Mutating a minibinder against an HD domain protein

An asparagine on a loop of the target, an HD domain-containing protein from Bacteroidales, offers a binder hydrogen bonds through both its side chain and its backbone. The starting design, a 93-residue minibinder, lays its fourth helix across this loop and a neighbouring hydrophobic patch. Nothing here is measured; all structures and binding effects are computational predictions.

Target sequence: MIDYQTIIQKYYPTNNRLRHILLEHSRSVTQKALRITQLHPELKANETFIEEAAMLHDIGIYLCNAPGIECLGNEPYICHGILGANLMRHEGLPEHARVCERHTGAGLTRTSIIEQNLPLPHRNFLPETIEEKIICYADKFFSKTHLDHEKTIEEAEQSISKFGAEELARFQIWHSLFAEKTL

Starting binder: GLFDFLDDIDEFNESDFSPDERPYFQEVQYYVRLIRQAGRDLRDGKLDVDKISDALEKAYKLLAKVKDKPRLYRMARKVIRGLSLILYDAELE

Predicted starting complex, target first:
Amino acid sequence: MIDYQTIIQKYYPTNNRLRHILLEHSRSVTQKALRITQLHPELKANETFIEEAAMLHDIGIYLCNAPGIECLGNEPYICHGILGANLMRHEGLPEHARVCERHTGAGLTRTSIIEQNLPLPHRNFLPETIEEKIICYADKFFSKTHLDHEKTIEEAEQSISKFGAEELARFQIWHSLFAEKTL
Amino acid sequence: GLFDFLDDIDEFNESDFSPDERPYFQEVQYYVRLIRQAGRDLRDGKLDVDKISDALEKAYKLLAKVKDKPRLYRMARKVIRGLSLILYDAELE
């Protein structure tokens, strides 16, 4: 298992509210992602990788302008995934970087980025592996502004629907695979 | 800041457009004001997300109407970016 705690300390060295938000959100996503894996052993998801990648998935937020969560950087918040991916590639963690850059919404397509004129590279950023999908799915249930609340499926769907029908449909497919009612 | 890409729209006024183009420019100006207010409302935790979502739908309709009008087309693209960024930032809530 990689030492993701040391990596987090490297980029978030100060015991402040931002580090608290990052850690609490990341732990919530990680716990849900691991529970999904444990409830669905047929998926054969890699639990060690899920723990590592889910804990690191938001590593780039300090570079962004989101003052409500103490992120005082200059980048648009939508960029936190690709910025985190850059950090993970610098750390020699290319598979963890994939999780970072593919977790926005229910994933972003090249077409959607162009149509919305988003400040992102014009390529697909879609979860592809089962682990990438599990982490992106789990992430939609936890906001950084309400750390103690896990969204209901209805709340998560309402939030995702604002990104468009394609993103909502993709999330609903994941929900059918990952919901707690298997067997 | 985050919406500085809208600032060049402020350099235009209605006299820069033909009479049949002016309603489209007025609609652009409304969306610029809406985006700037929404950025403030988001910081204060009082953003009306449905209003932004409705505005984005209308902005796509505007984009189609001004497809052959290069200045208005570029302005509509910038407005779509601004509205979309607000909706993605609302995900923090």

The binder's Val49, in helix 3, rests against target Lys162, and its Arg81, in helix 4, hydrogen-bonds to the side chain and backbone of target Asn117. Is the V49A, R81L variant predicted to bind more tightly or more loosely than the start? Far more loosely. No reliable pose emerges. Leucine cannot supply arginine's hydrogen bonds, though either mutation could be responsible.

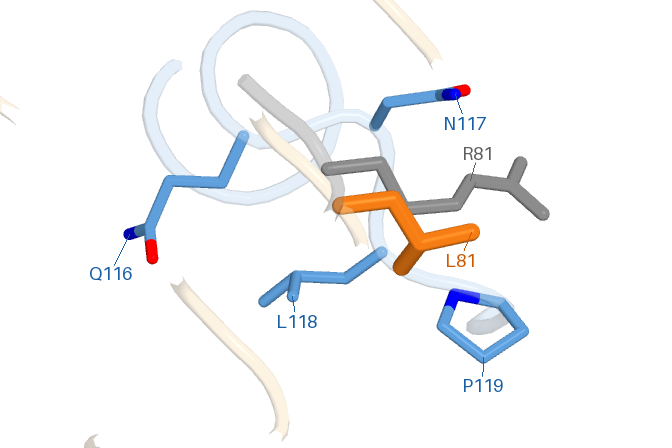
R81L, with the old side chain gray, the new one orange, and target Gln116, Asn117, Leu118 and Pro119 blue. The close-ups each come from a single predicted structure, whose polar contacts are dashed; the discussion ignores those that don't recur across predictions.

True or false: R81Q with L87Y, which replaces a helix 4 leucine grazing target Lys162 and Phe163, weakens predicted binding. True, and greatly. The complex cannot be placed with confidence. Glutamine may lack arginine's reach toward target Asn117, or tyrosine may crowd the interface.

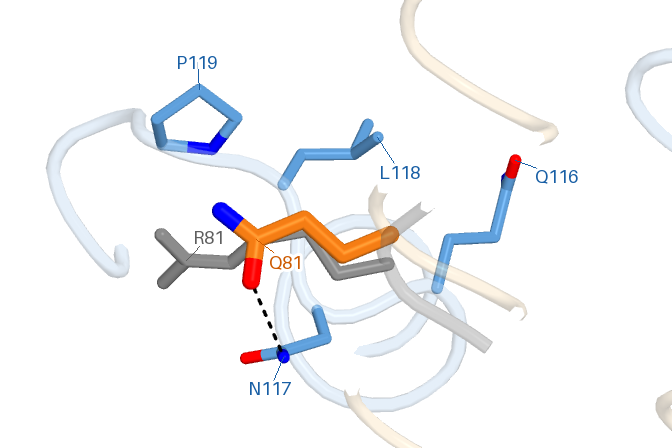
R81Q beside target residues Gln116 to Pro119.

In helix 4, Arg77 hydrogen-bonds to the backbone of target Ile114 and Glu115 and to Asn117, while Glu91 forms a salt bridge with target Lys140. Is the R77I, E91V variant a poorer predicted binder than the running best? Yes, poorer. Ile77 merely touches target Asn117, and Val91 lies against target Ser159, Lys162 and Phe163. The new packing probably fails to repay the lost polar bonds.

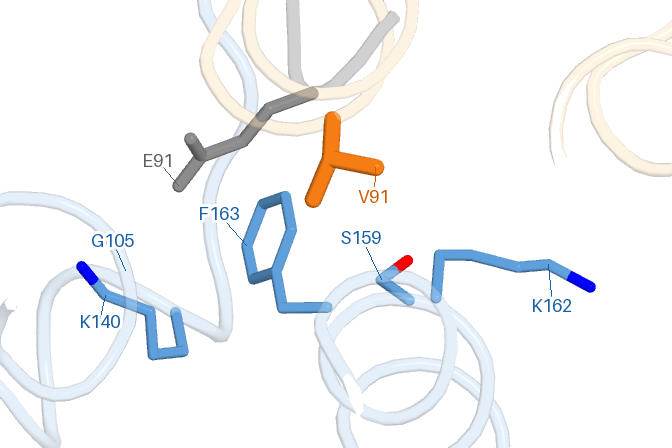
E91V among target Lys140, Ser159, Lys162 and Phe163.

Leu2, in the binder's opening loop, sits against target Asn65 and Pro76. Does L2V tighten or loosen modelled binding? It tightens it, and this variant becomes the running best. Valine touches the same residues, so the contacts do not explain the gain.

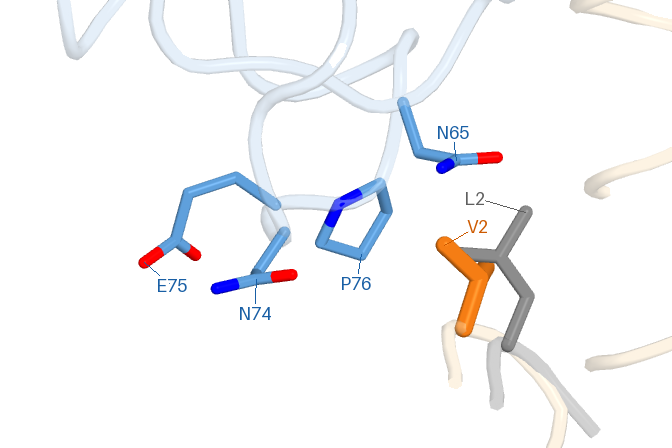
L2V near target Asn65, Asn74, Glu75 and Pro76.

True or false: R81E, reversing the charge that faces target Asn117, lowers computed affinity. True, by a wide margin. Glu81 still bonds to that asparagine's side chain but not its backbone. The pose shifts and binder Arg77 loses hydrogen bonds too, suggesting that Arg81 helps position its neighbour.

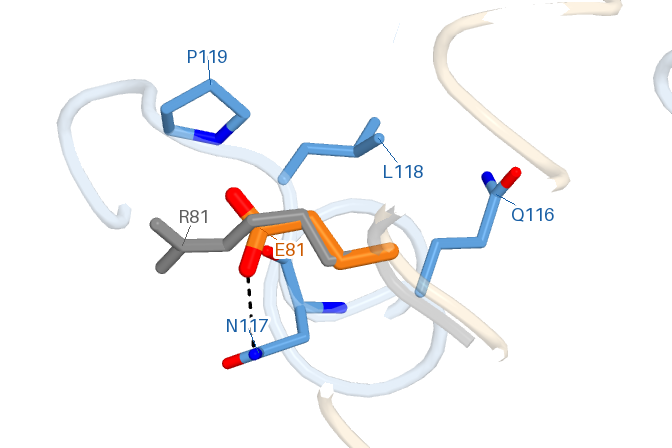
R81E beside target Gln116, Asn117, Leu118 and Pro119.

Tyr88, in helix 4, nestles among target Ile78, Thr104, Leu108, Leu118 and Phe163 and hydrogen-bonds to target Glu167. Is Y88F expected to make a poorer binder? Yes, a much poorer one. The ring now meets target Tyr77 and His80 instead of the leucines, and the Glu167 bond is gone. The hydroxyl likely holds the ring in place.

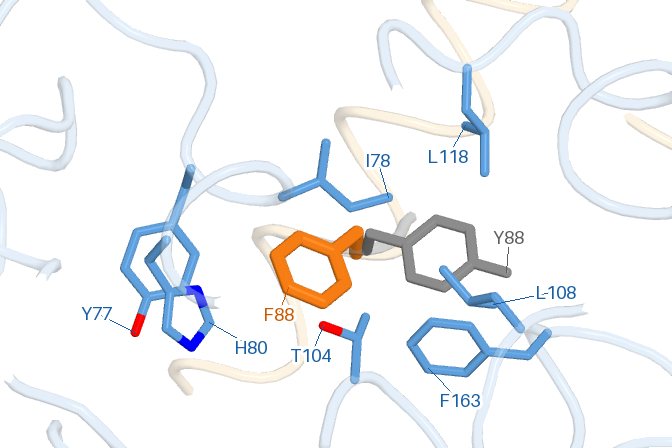
Y88F among target Tyr77, Ile78, His80, Thr104 and Phe163.

The binder's terminal Glu93 only brushes target Ser143, Thr145, His146 and Lys151. Is predicted binding tighter or looser with E93H? Neither; it is about equal, and the mutation is not kept. His93 hydrogen-bonds to target Thr145, but binder Tyr88 loses touch with target Leu118, so small changes may cancel.

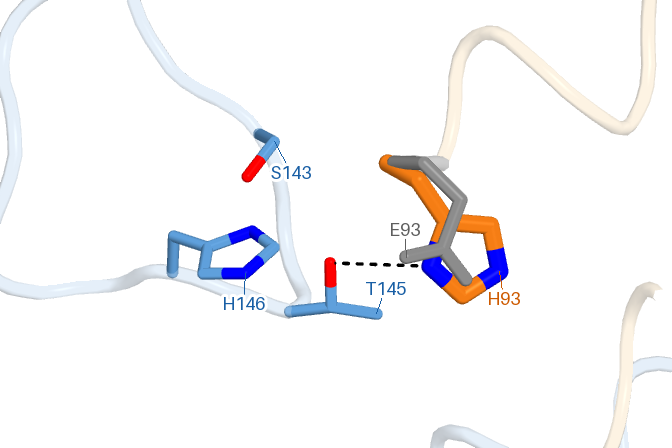
E93H near target Ser143, Thr145 and His146.

Binder Val2 touches target Asn65 and Pro76, and binder Arg77 holds the backbone of target Ile114 and Glu115. True or false: V2R with R77T binds less tightly in the model. True, far less, with no dependable pose. Threonine is probably too short to reach that backbone, though the new charge at position 2 may also matter.

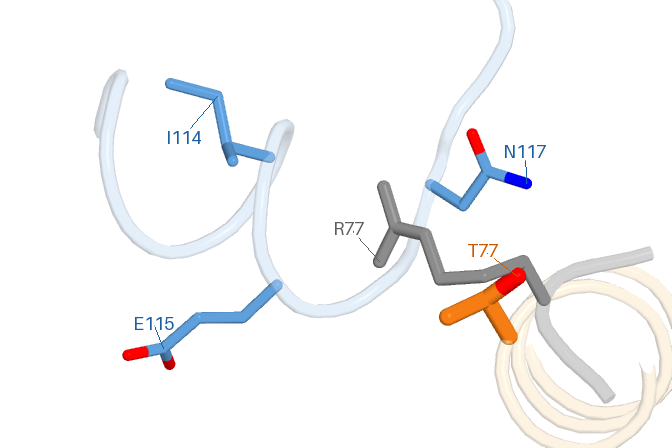
R77T beside target Ile114, Glu115 and Asn117.

This round pairs V2K, beside target Pro76, with E91P, which replaces the salt-bridge partner of target Lys140. Is the result a poorer predicted binder? Yes, far poorer, and its placement is uncertain. Proline may distort the end of helix 4, but its effect cannot be separated from the lysine's.

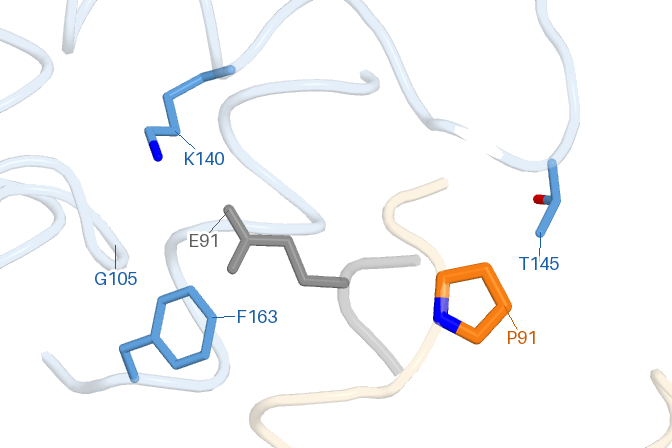
E91P laid onto the earlier design's pose, near target Lys140, Thr145 and Phe163.

R81N shortens the side chain bonded to target Asn117, and D89I replaces a helix 4 aspartate that skims target Tyr77 and Ile78. Is computed binding tighter or looser? Much looser. No trustworthy pose is available to read, but asparagine plausibly cannot span the gap that arginine does, and the isoleucine's share is unknown.

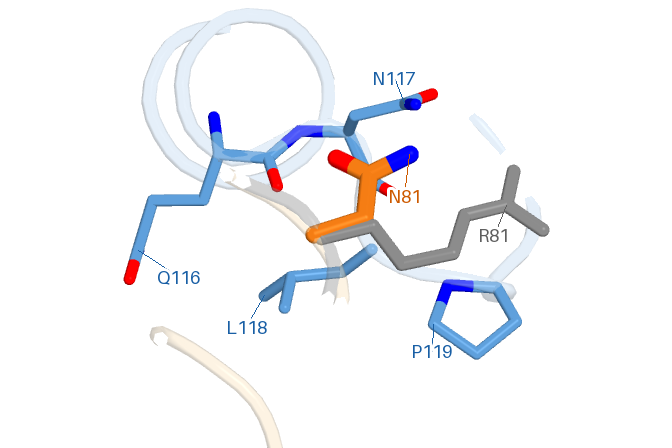
R81N laid onto the earlier design's pose, beside target Gln116 to Pro119.

True or false: R81T alone, at the same contact with target Asn117, reduces predicted affinity. True, sharply. Thr81 bonds to the backbone of target Gln116 instead, while binder Val2, Val49 and Arg77 all lose contacts. The short, branched side chain seems to change how the binder sits.

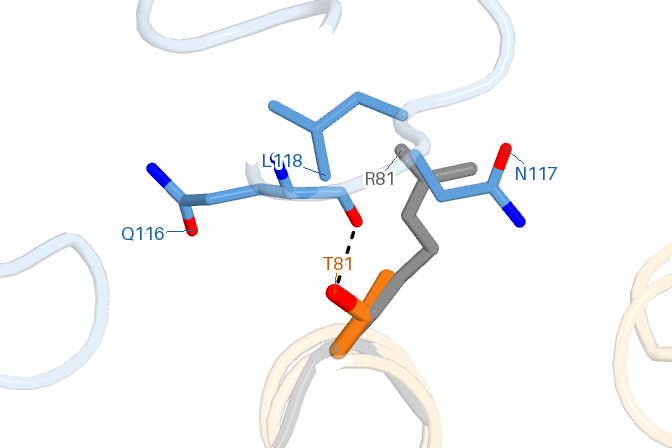
R81T with the old binder laid onto the new pose, near target Gln116, Asn117 and Leu118.

R77A removes the side chain reaching target Ile114 and Glu115, and S84P replaces a serine lightly touching target Gln116 and Leu118. Is the modelled binder poorer? Yes, by far, and it finds no convincing pose. A proline in the middle of helix 4 may kink it, compounding the lost hydrogen bonds.

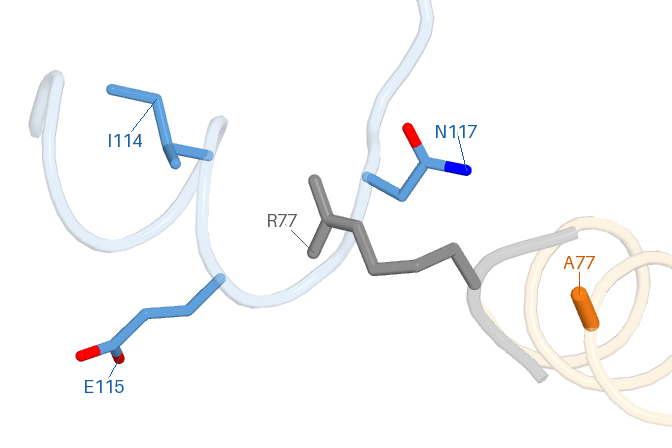
R77A beside target Ile114, Glu115 and Asn117.

Binder Leu56, in helix 3, makes no steady target contact, while Leu92, in helix 4, leans on target Tyr77 and Lys144 and bonds through its backbone to target Thr145. Is the L56K, L92A variant predicted to be tighter or looser? Tighter, and both mutations join the running best. Lys56 hydrogen-bonds to target Gln116, while Ala92 keeps the Tyr77 contact and makes a backbone hydrogen bond to target Lys144. The gain may come from the lysine's bond, from alanine letting the helix settle, or both.

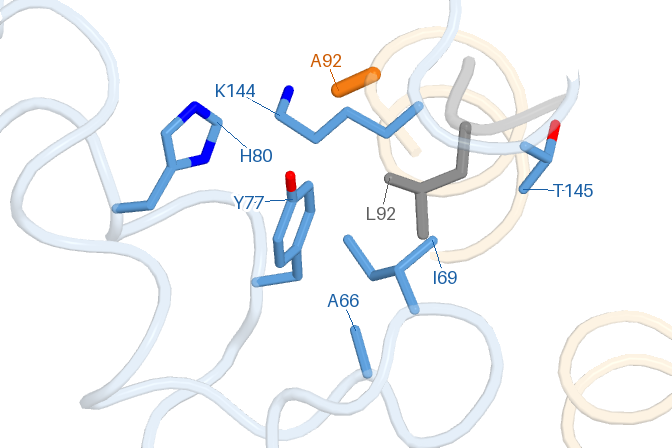
L92A among target Ala66, Ile69, Tyr77, Lys144 and Thr145.

True or false: R77H with R81N, replacing both arginines that meet target Asn117, weakens expected binding. True, severely, and the pose is unresolved. Both replacements are shorter and largely uncharged, so they probably hold the target's backbone poorly.

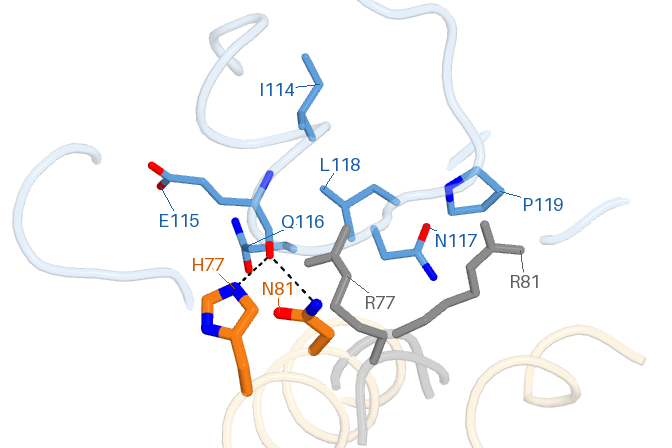
R77H and R81N along target residues Ile114 to Pro119.

Binder Arg81 still bonds to target Asn117, now with binder Lys56 engaged nearby. Does R81T make a poorer predicted binder in this setting? Yes, again much poorer. Thr81 reaches the backbone of target Gln116 and Asn117, but binder Arg77 lets go of Asn117 and binder Tyr60 of target Glu115. Satisfying the shorter residue apparently costs the contacts around it.

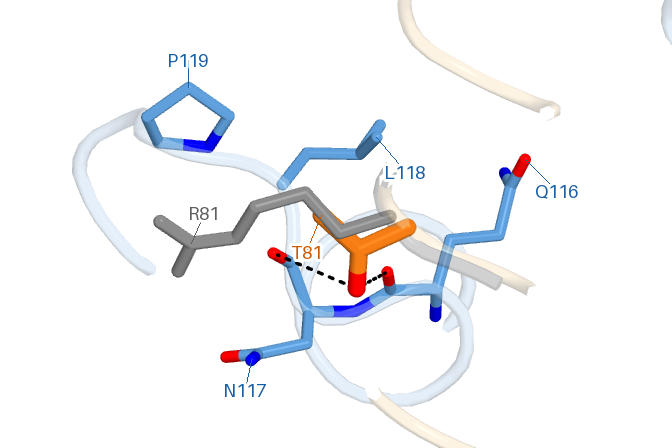
R81T beside target Gln116, Asn117, Leu118 and Pro119.

Binder Arg43, in helix 2, rests on target Pro67, and Ser53, in helix 3, scarcely reaches target Lys162. Is modelled binding tighter or looser with R43I and S53A? Neither; it roughly matches the running best, which stays. Both contacts persist, suggesting that neither depends on a polar side chain.

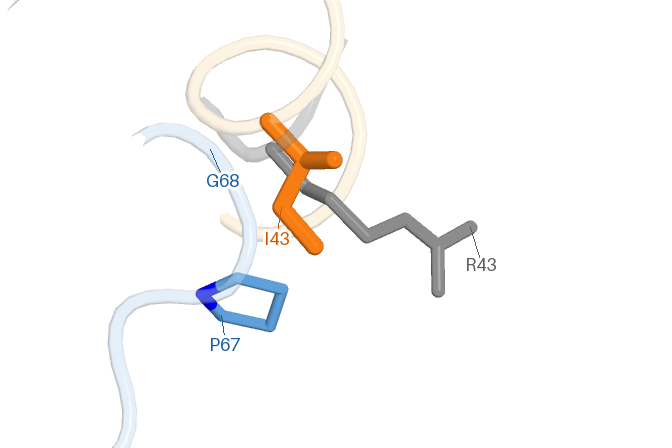
R43I near target Pro67 and Gly68.

Binder Arg77 bonds to target Ile114, Glu115 and Asn117, and binder Ala92 meets target Tyr77 and Lys144. True or false: R77Q with A92E lowers predicted affinity. False; it is roughly equal, and the pair is not kept. Gln77 retains only its backbone bond to target Asn117. Glu92 gains a salt bridge with target Lys140, a bond to the backbone of target Gly105, and packing against target Thr104 and Phe163, which may offset the loss.

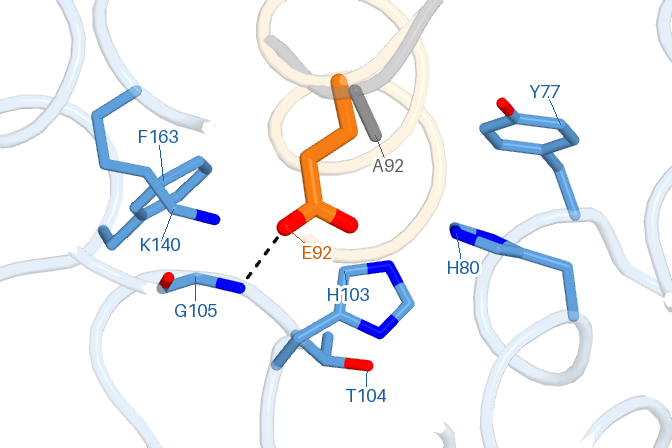
A92E among target Thr104, Gly105, Lys140 and Phe163.

The best design overall carries L2V, L56K and L92A. It is predicted to bind far better than the start, with a confidently modelled interface.

Final binder: GVFDFLDDIDEFNESDFSPDERPYFQEVQYYVRLIRQAGRDLRDGKLDVDKISDAKEKAYKLLAKVKDKPRLYRMARKVIRGLSLILYDAEAE

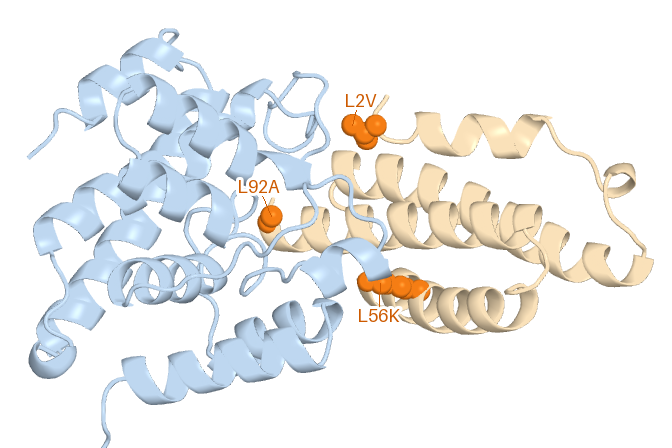
The final complex, with the target pale blue, the binder pale orange, and side chains that differ from the start as orange spheres.

What does this target want from a binder? The predictions favor a helix that presents long, positively charged hydrogen-bond donors to target residues Ile114 to Asn117, and a tyrosine to the patch around target Ile78 and Phe163. Single mutations make the clearest case for binder Arg81 and for Tyr88 with its hydroxyl. Binder Arg77 also looks useful, though it is only ever changed alongside another residue, and glutamine is tolerated there in company with Glu92.

Around that core, the predictions favor valine at binder position 2, and lysine at 56 together with alanine at 92, while positions 43, 53 and 93 accept the substitutions tried. They argue against shorter or acidic side chains at 81 and phenylalanine at 88 and, less certainly, against proline in helix 4 or a positive charge at position 2.